The target is a bacterial nicotinamidase-related amidase.

Target sequence: MSNNSNTALLVMDMQTAMLGMIPEAATLTGKVAQAIESARSNNISVIYVVVGFRAGAPEISANNKGFMASKPMFANITPAEFTAIHPSVAPQENECVVVKRRVSAFTGSDLEVVLRAFQIQHLVLTGIATSGVVLSTLREAADKDYRITVLGDGCADREEEVHQFLNTRIFPRQADVVTVEEWIAGV

Starting minibinder: MKKFKDMTPQEAVEFIASDEKFFRRFMSVYSGFFGDDDEDDDEFDSLSDEDKEDLKEKVRDAFFNLFS

Predicted structure:
Amino acid sequence: MSNNSNTALLVMDMQTAMLGMIPEAATLTGKVAQAIESARSNNISVIYVVVGFRAGAPEISANNKGFMASKPMFANITPAEFTAIHPSVAPQENECVVVKRRVSAFTGSDLEVVLRAFQIQHLVLTGIATSGVVLSTLREAADKDYRITVLGDGCADREEEVHQFLNTRIFPRQADVVTVEEWIAGV
Amino acid sequence: MKKFKDMTPQEAVEFIASDEKFFRRFMSVYSGFFGDDDEDDDEFDSLSDEDKEDLKEKVRDAFFNLFS
Repeated sequence: MSNNSNTALLVMDMQTAMLGMIPEAATLTGKVAQAIESARSNNISVIYVVVGFRAGAPEISANNKGFMASKPMFANITPAEFTAIHPSVAPQENECVVVKRRVSAFTGSDLEVVLRAFQIQHLVLTGIATSGVVLSTLREAADKDYRITVLGDGCADREEEVHQFLNTRIFPRQADVVTVEEWIAGV
Repeated sequence: MKKFKDMTPQEAVEFIASDEKFFRRFMSVYSGFFGDDDEDDDEFDSLSDEDKEDLKEKVRDAFFNLFS
């Protein structure tokens, strides 16, 4: 039996600073906004996740090739500016926003504290990128025994081939992969 | 000067971050970030459309690496 009170919709890394660089961002945010509205109407917790750092991003390790590439920009952008969530998917006052420090939503964050407090057993994943936070969070969540659903059209990646490969060949091993429309119909 | 298309993602981020005014103009144009700031930047505005697109793509790579 599905239990909406033990389900959370994760809206991940939908930050203005990052979305503005994404082609077709309006299509993605439209899909995620629909999922958010359905979750709110059906007693499903909506939890936001953002990647963020202290001013100047001192947490970015020289060992981390990917994060080091972006470190110089944090000289010119404050933590509040960088973590700002795009208005089209904005959180309500009562909805938690979790700050992560690496790719996985669990890394350097209090996500598990929030999930435990809300007695969450089922994660519904959305956000950017499919090969980044979605993949990494899915892998870690599966090892933590969460039930997982991925909203395939509520995620996006720079490379469509990578997105499709993950949603069709990798994610189904550990998650149900459905569209936002299919998910809304079943809640 | 190295062509933007030949930069690594890190080199492109270093380039836009080297000047606060250029950085803010870049982000305003491509993300709507920093609001409706009408502040011009002659160096950014003088770039060809091709150069702007090449730079955008390199910075986009760095952003995807940030959460990929």

Every structure and every shift in binding described here is a computed prediction, not a measurement.

## Step 1: N65→G

We begin in the binder's fourth helix with N65→G, and predicted binding stays about the same. The asparagine rests against the target's G66, while glycine only grazes G66 and F67. That side chain seems to contribute little, and the starting design remains our baseline.

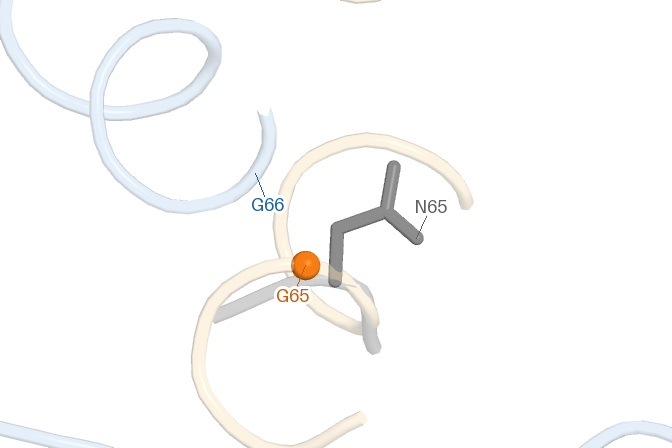
N65→G beside target G66, with the old side chain in gray, the new one in orange and target residues in blue. The close-ups each come from a single predicted structure, whose polar contacts are dashed; the text counts only contacts that most of the models share.

## Step 2: E57→D

In the same helix, E57→D comes out level with the baseline in the prediction. Glutamate forms a salt bridge with the target's R158, whereas the shorter aspartate has no lasting contact. The bridge therefore looks dispensable, though the baseline keeps E57.

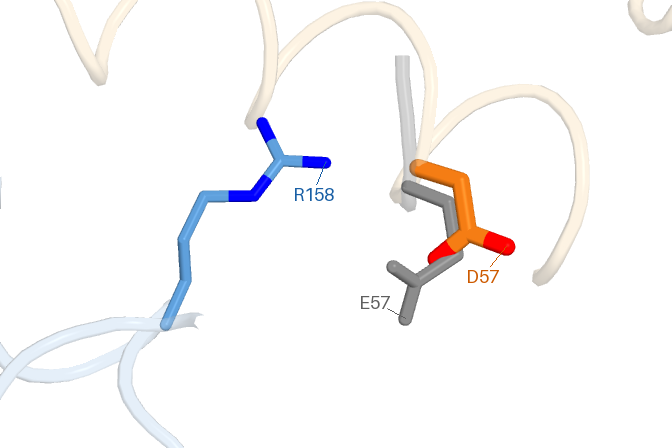
E57→D, shown with target R158.

## Step 3: A17→S

Over in the first helix, A17→S makes no real difference in silico. Serine keeps alanine's contact with target P72 and its backbone hydrogen bond to N76, and adds a hydrogen bond to the backbone of target M73. Binder F67 also gains contact with target D13. Perhaps the new bond only repays the cost of taking a hydroxyl out of water. Alanine stays.

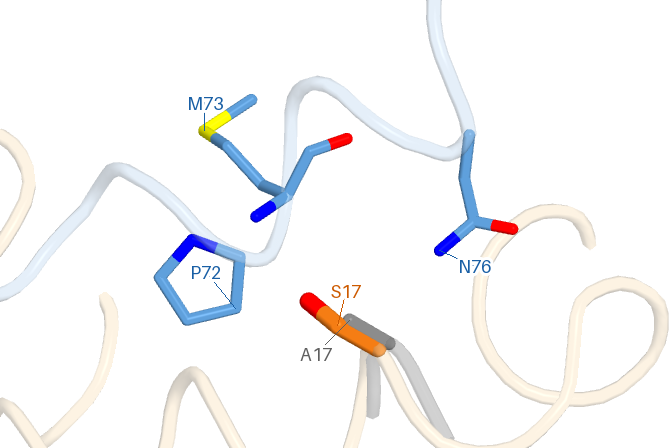
A17→S among target P72, M73 and N76.

## Step 4: E14→I

With E14→I, the design is neither a better nor a poorer predicted binder. Both side chains lie against the target's P72, so this first-helix contact appears indifferent to trading a charge for a hydrophobic group. The baseline holds.

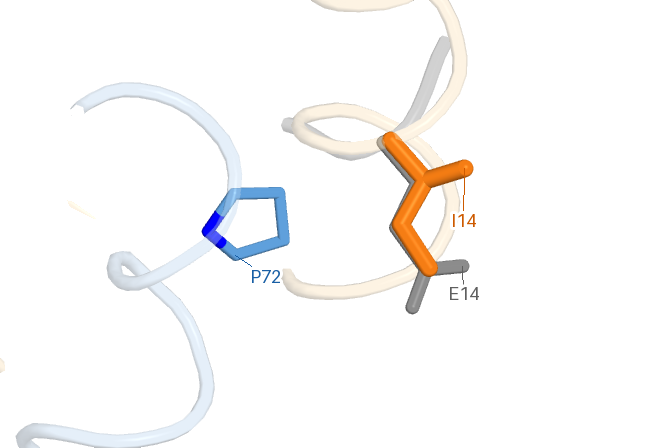
E14→I next to target P72.

## Step 5: F33→Y and D61→A

Together, F33→Y in a binder loop and D61→A in the fourth helix leave predicted binding essentially unchanged. With its added hydroxyl, the ring still meets target T16 but trades I77 and E81 for H86 and P87. Alanine gives up the aspartate's salt bridge to target R158. The effects could each be small or could cancel, and neither change is kept.

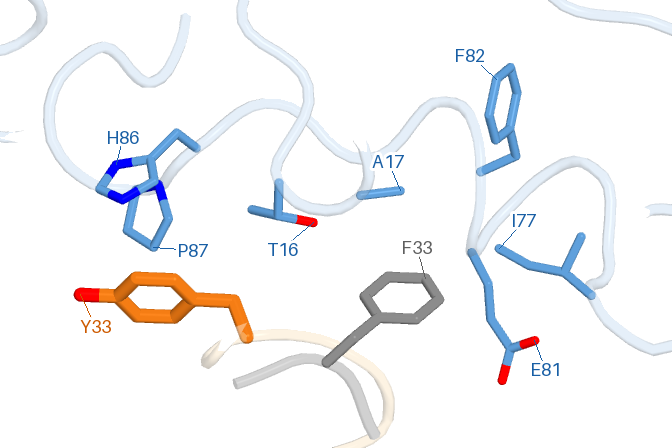
F33→Y with target residues including T16, I77, E81, H86 and P87.

## Step 6: R60→F

R60→F, in the fourth helix, is predicted to improve binding. The arginine touches target M21 and P23, but also puts a positive charge near the target's own R158. Phenylalanine settles against target G20 and M21, and binder F67 picks up M21 too.

The gain plausibly comes from relieving charge repulsion while giving the methionine a nonpolar partner, though we cannot separate these effects. This design becomes the baseline.

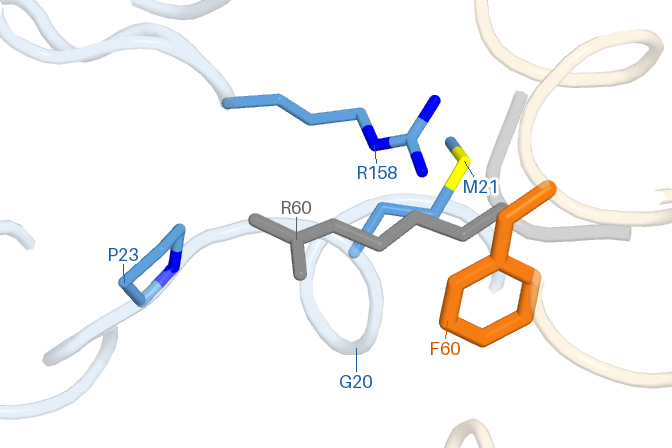
R60→F alongside target G20, M21, P23 and R158.

## Step 7: F64→W

One helical turn along comes F64→W, and predicted binding is stronger. In the baseline, phenylalanine contacts target A129 and R158. Tryptophan keeps both and extends to M18, I22 and D157, so its larger ring probably covers more of this partly hydrophobic, partly charged surface.

Other contacts shift as well. Binder F23 gains target I77, and binder S31 gains target A17. Binder F67 gains target Q15 but loses M21 and a backbone hydrogen bond with V133. We carry W64 forward alongside F60.

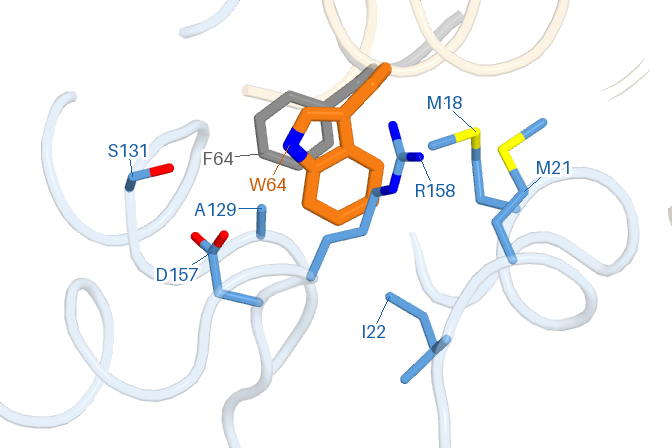
F64→W with target residues including M18, I22, A129, D157 and R158.

## Step 8: E20→P

E20→P, in the second helix, performs much like the baseline in silico. Either residue only brushes the target's N76. Proline often disrupts helices, but this peripheral position seems to tolerate it. The change is not adopted.

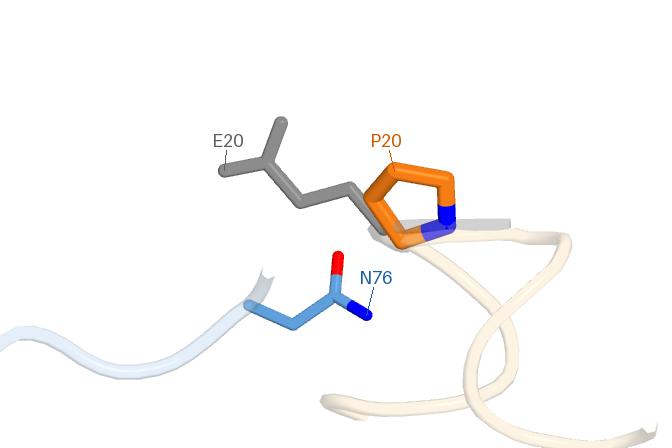
E20→P near target N76.

## Step 9: F23→W and F63→W

Next, F23→W in the second helix and F63→W in the fourth make a poorer predicted binder. At binder position 23, tryptophan retains target M73 and I77 but loses N76. At 63, it retains target M18, M21 and M73, adds F74 and F82, and hydrogen bonds to the backbone of target A17. Meanwhile, binder S31 loses its contact with that alanine.

So added contacts need not mean a better fit. The bulkier rings may crowd the area around target M73, but we cannot blame either alone. Both are dropped.

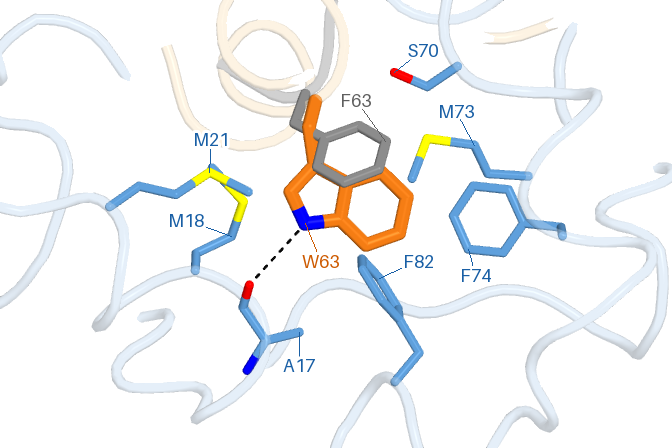
F63→W amid target residues including A17, M18, M21, M73, F74 and F82.

## Step 10: N65→Q

N65→Q has no appreciable effect on predicted binding. The longer amide lies against target G66 just as asparagine does, while binder S31 loses touch with target A17. Taken with the earlier glycine, this suggests that side-chain length matters little here. N65 remains.

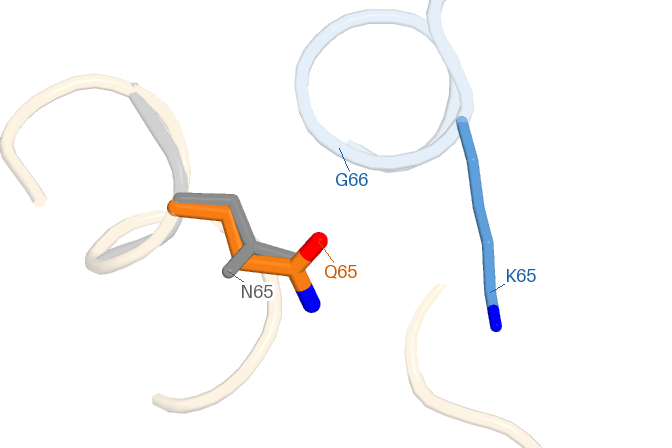
N65→Q beside target K65 and G66.

## Step 11: A62→D

Staying in the fourth helix, A62→D comes out far behind in the prediction. Alanine nestles against target A69, and its backbone hydrogen bonds to S70. Aspartate scarcely reaches either. The losses spread, with binder V13, E14 and L66 parting from target S70, P72 and F74, respectively.

A likely explanation is that the helices approach too closely here to admit a larger, charged group with no compensating partner. The baseline keeps its alanine.

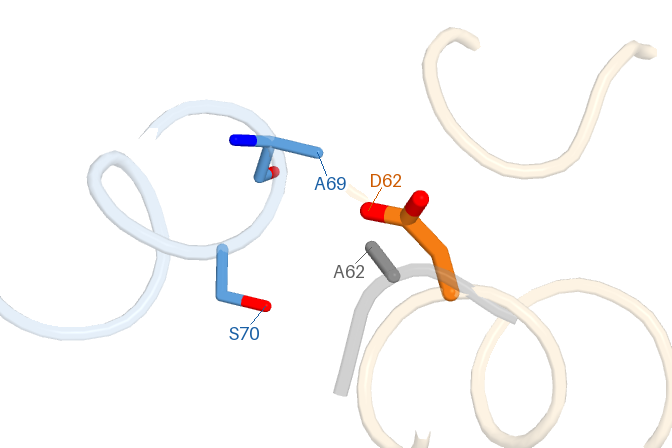
A62→D with target A69 and S70.

## Step 12: V13→I and L66→R

Pairing V13→I in the first helix with L66→R in the fourth is predicted to impair binding severely. Isoleucine holds on to target P72 and M73 but loses S70. The original leucine sits among the target's F53, F67, S70, F74 and F82, whereas arginine leaves that largely aromatic pocket for G66 and A69.

Binder A62 also loses its hold on target A69 and S70, and new contacts from binder F60, W64 and F67 do not compensate. The cost of burying a charge makes arginine the natural suspect, although this pair does not isolate it. Neither change goes forward.

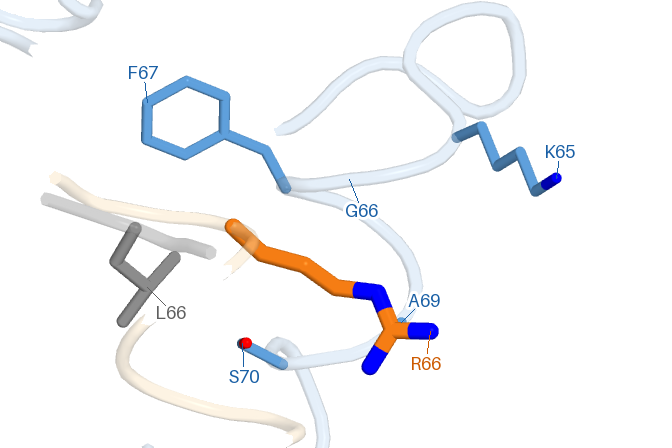
L66→R, with the old binder laid onto the new pose, near target K65, G66, F67, A69 and S70.

## Step 13: F33→L and F63→L

With F33→L and F63→L, the design outperforms the baseline in silico. In the loop, binder residue 33 moves from target I77 and E81 to T16 and A17. In the fourth helix, L63 preserves the contacts with target M18, M21 and M73 and adds F82. Binder Y30 now reaches target M21, and binder F60 reaches target M18 and R158.

Leucine is still hydrophobic but smaller, which may let its neighbors settle closer. The credit belongs to the pair, and both enter the baseline.

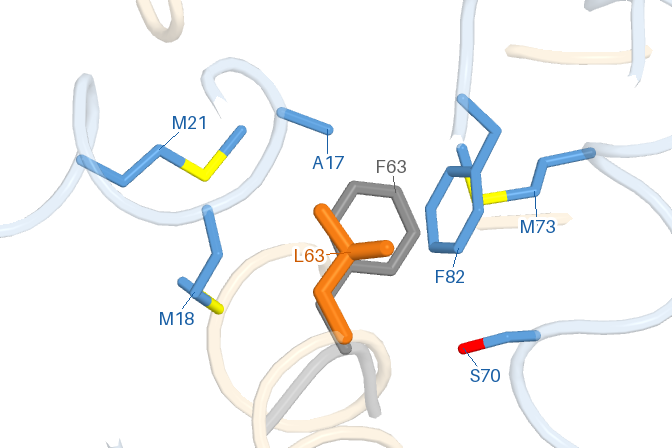
F63→L among target A17, M18, M21, S70, M73 and F82.

## Step 14: S31→R

After S31→R in the second helix, predicted binding is much weaker. Serine fits against target A17 and M21, while arginine merely skims T16, L19 and G20. Binder R24 loses its salt bridge to target E81, and binder Y30 and L33 lose packing against target M21 and T16, respectively, although binder W64 gains that methionine.

The long, charged side chain probably cannot fit where serine does, and so unsettles this stretch. S31 stays.

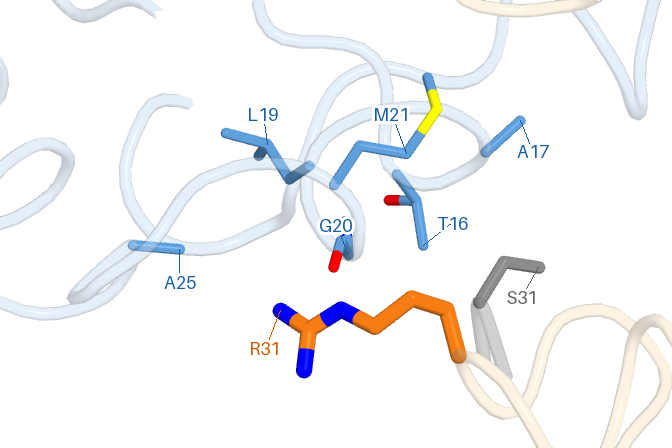
S31→R with target residues including T16, A17, L19, G20 and M21.

## Step 15: Y30→H and S68→H

Y30→H in the second helix and S68→H at the binder's tail together tie with the baseline in the prediction. Tyrosine leans on target M21 and shares a backbone hydrogen bond with it. Histidine makes only glancing contact, but binder K56 now meets that methionine, possibly offsetting the loss. At the tail, either residue hardly engages target V103, A129, S131 and G132. The baseline is unchanged.

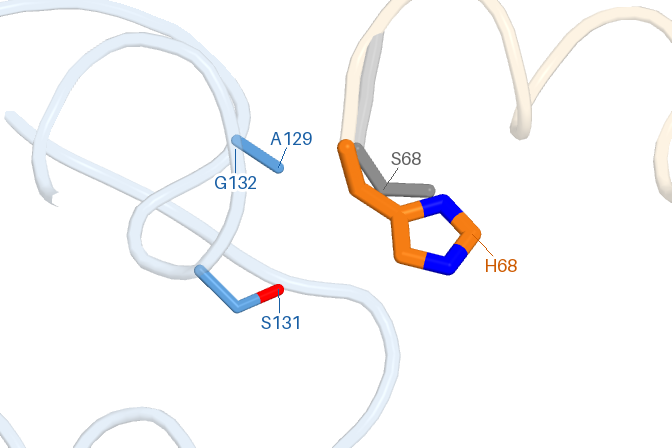
S68→H near target A129, S131 and G132.

## What the target asks of a binder

The best design is the one from step 13. It carries F33→L, R60→F, F63→L and F64→W, and is a far better predicted binder than the start.

Final sequence: MKKFKDMTPQEAVEFIASDEKFFRRFMSVYSGLFGDDDEDDDEFDSLSDEDKEDLKEKVFDALWNLFS

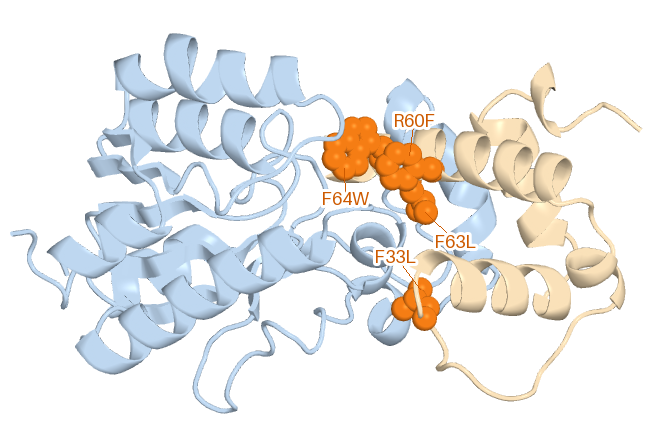
The final complex, with the target in pale blue, the binder in pale orange and side chains that differ from the start as orange spheres.

The predictions favor a hydrophobic face on the binder's fourth helix. That means phenylalanine at 60 against target M18 and M21, and tryptophan at 64 spanning target M18, A129, D157 and R158. Binder L66 fills the aromatic pocket, and binder F67, never varied, lies against target M18, V51, F82 and I128. Leucines at binder positions 33 and 63 are favored as a pair.

Where the chains come close, the predictions prefer the binder's small S31 and A62 to larger, charged replacements. They also argue against tryptophans at 23 and 63 together, and against arginine at 66 combined with isoleucine at 13. Binder positions 14, 17, 20, 57 and 65 tolerate the changes tried. Overall, the favored binder offers well-sized nonpolar side chains to the target's methionines and phenylalanines, keeps positive charge at position 60 away from target R158, and stays small where space is tight.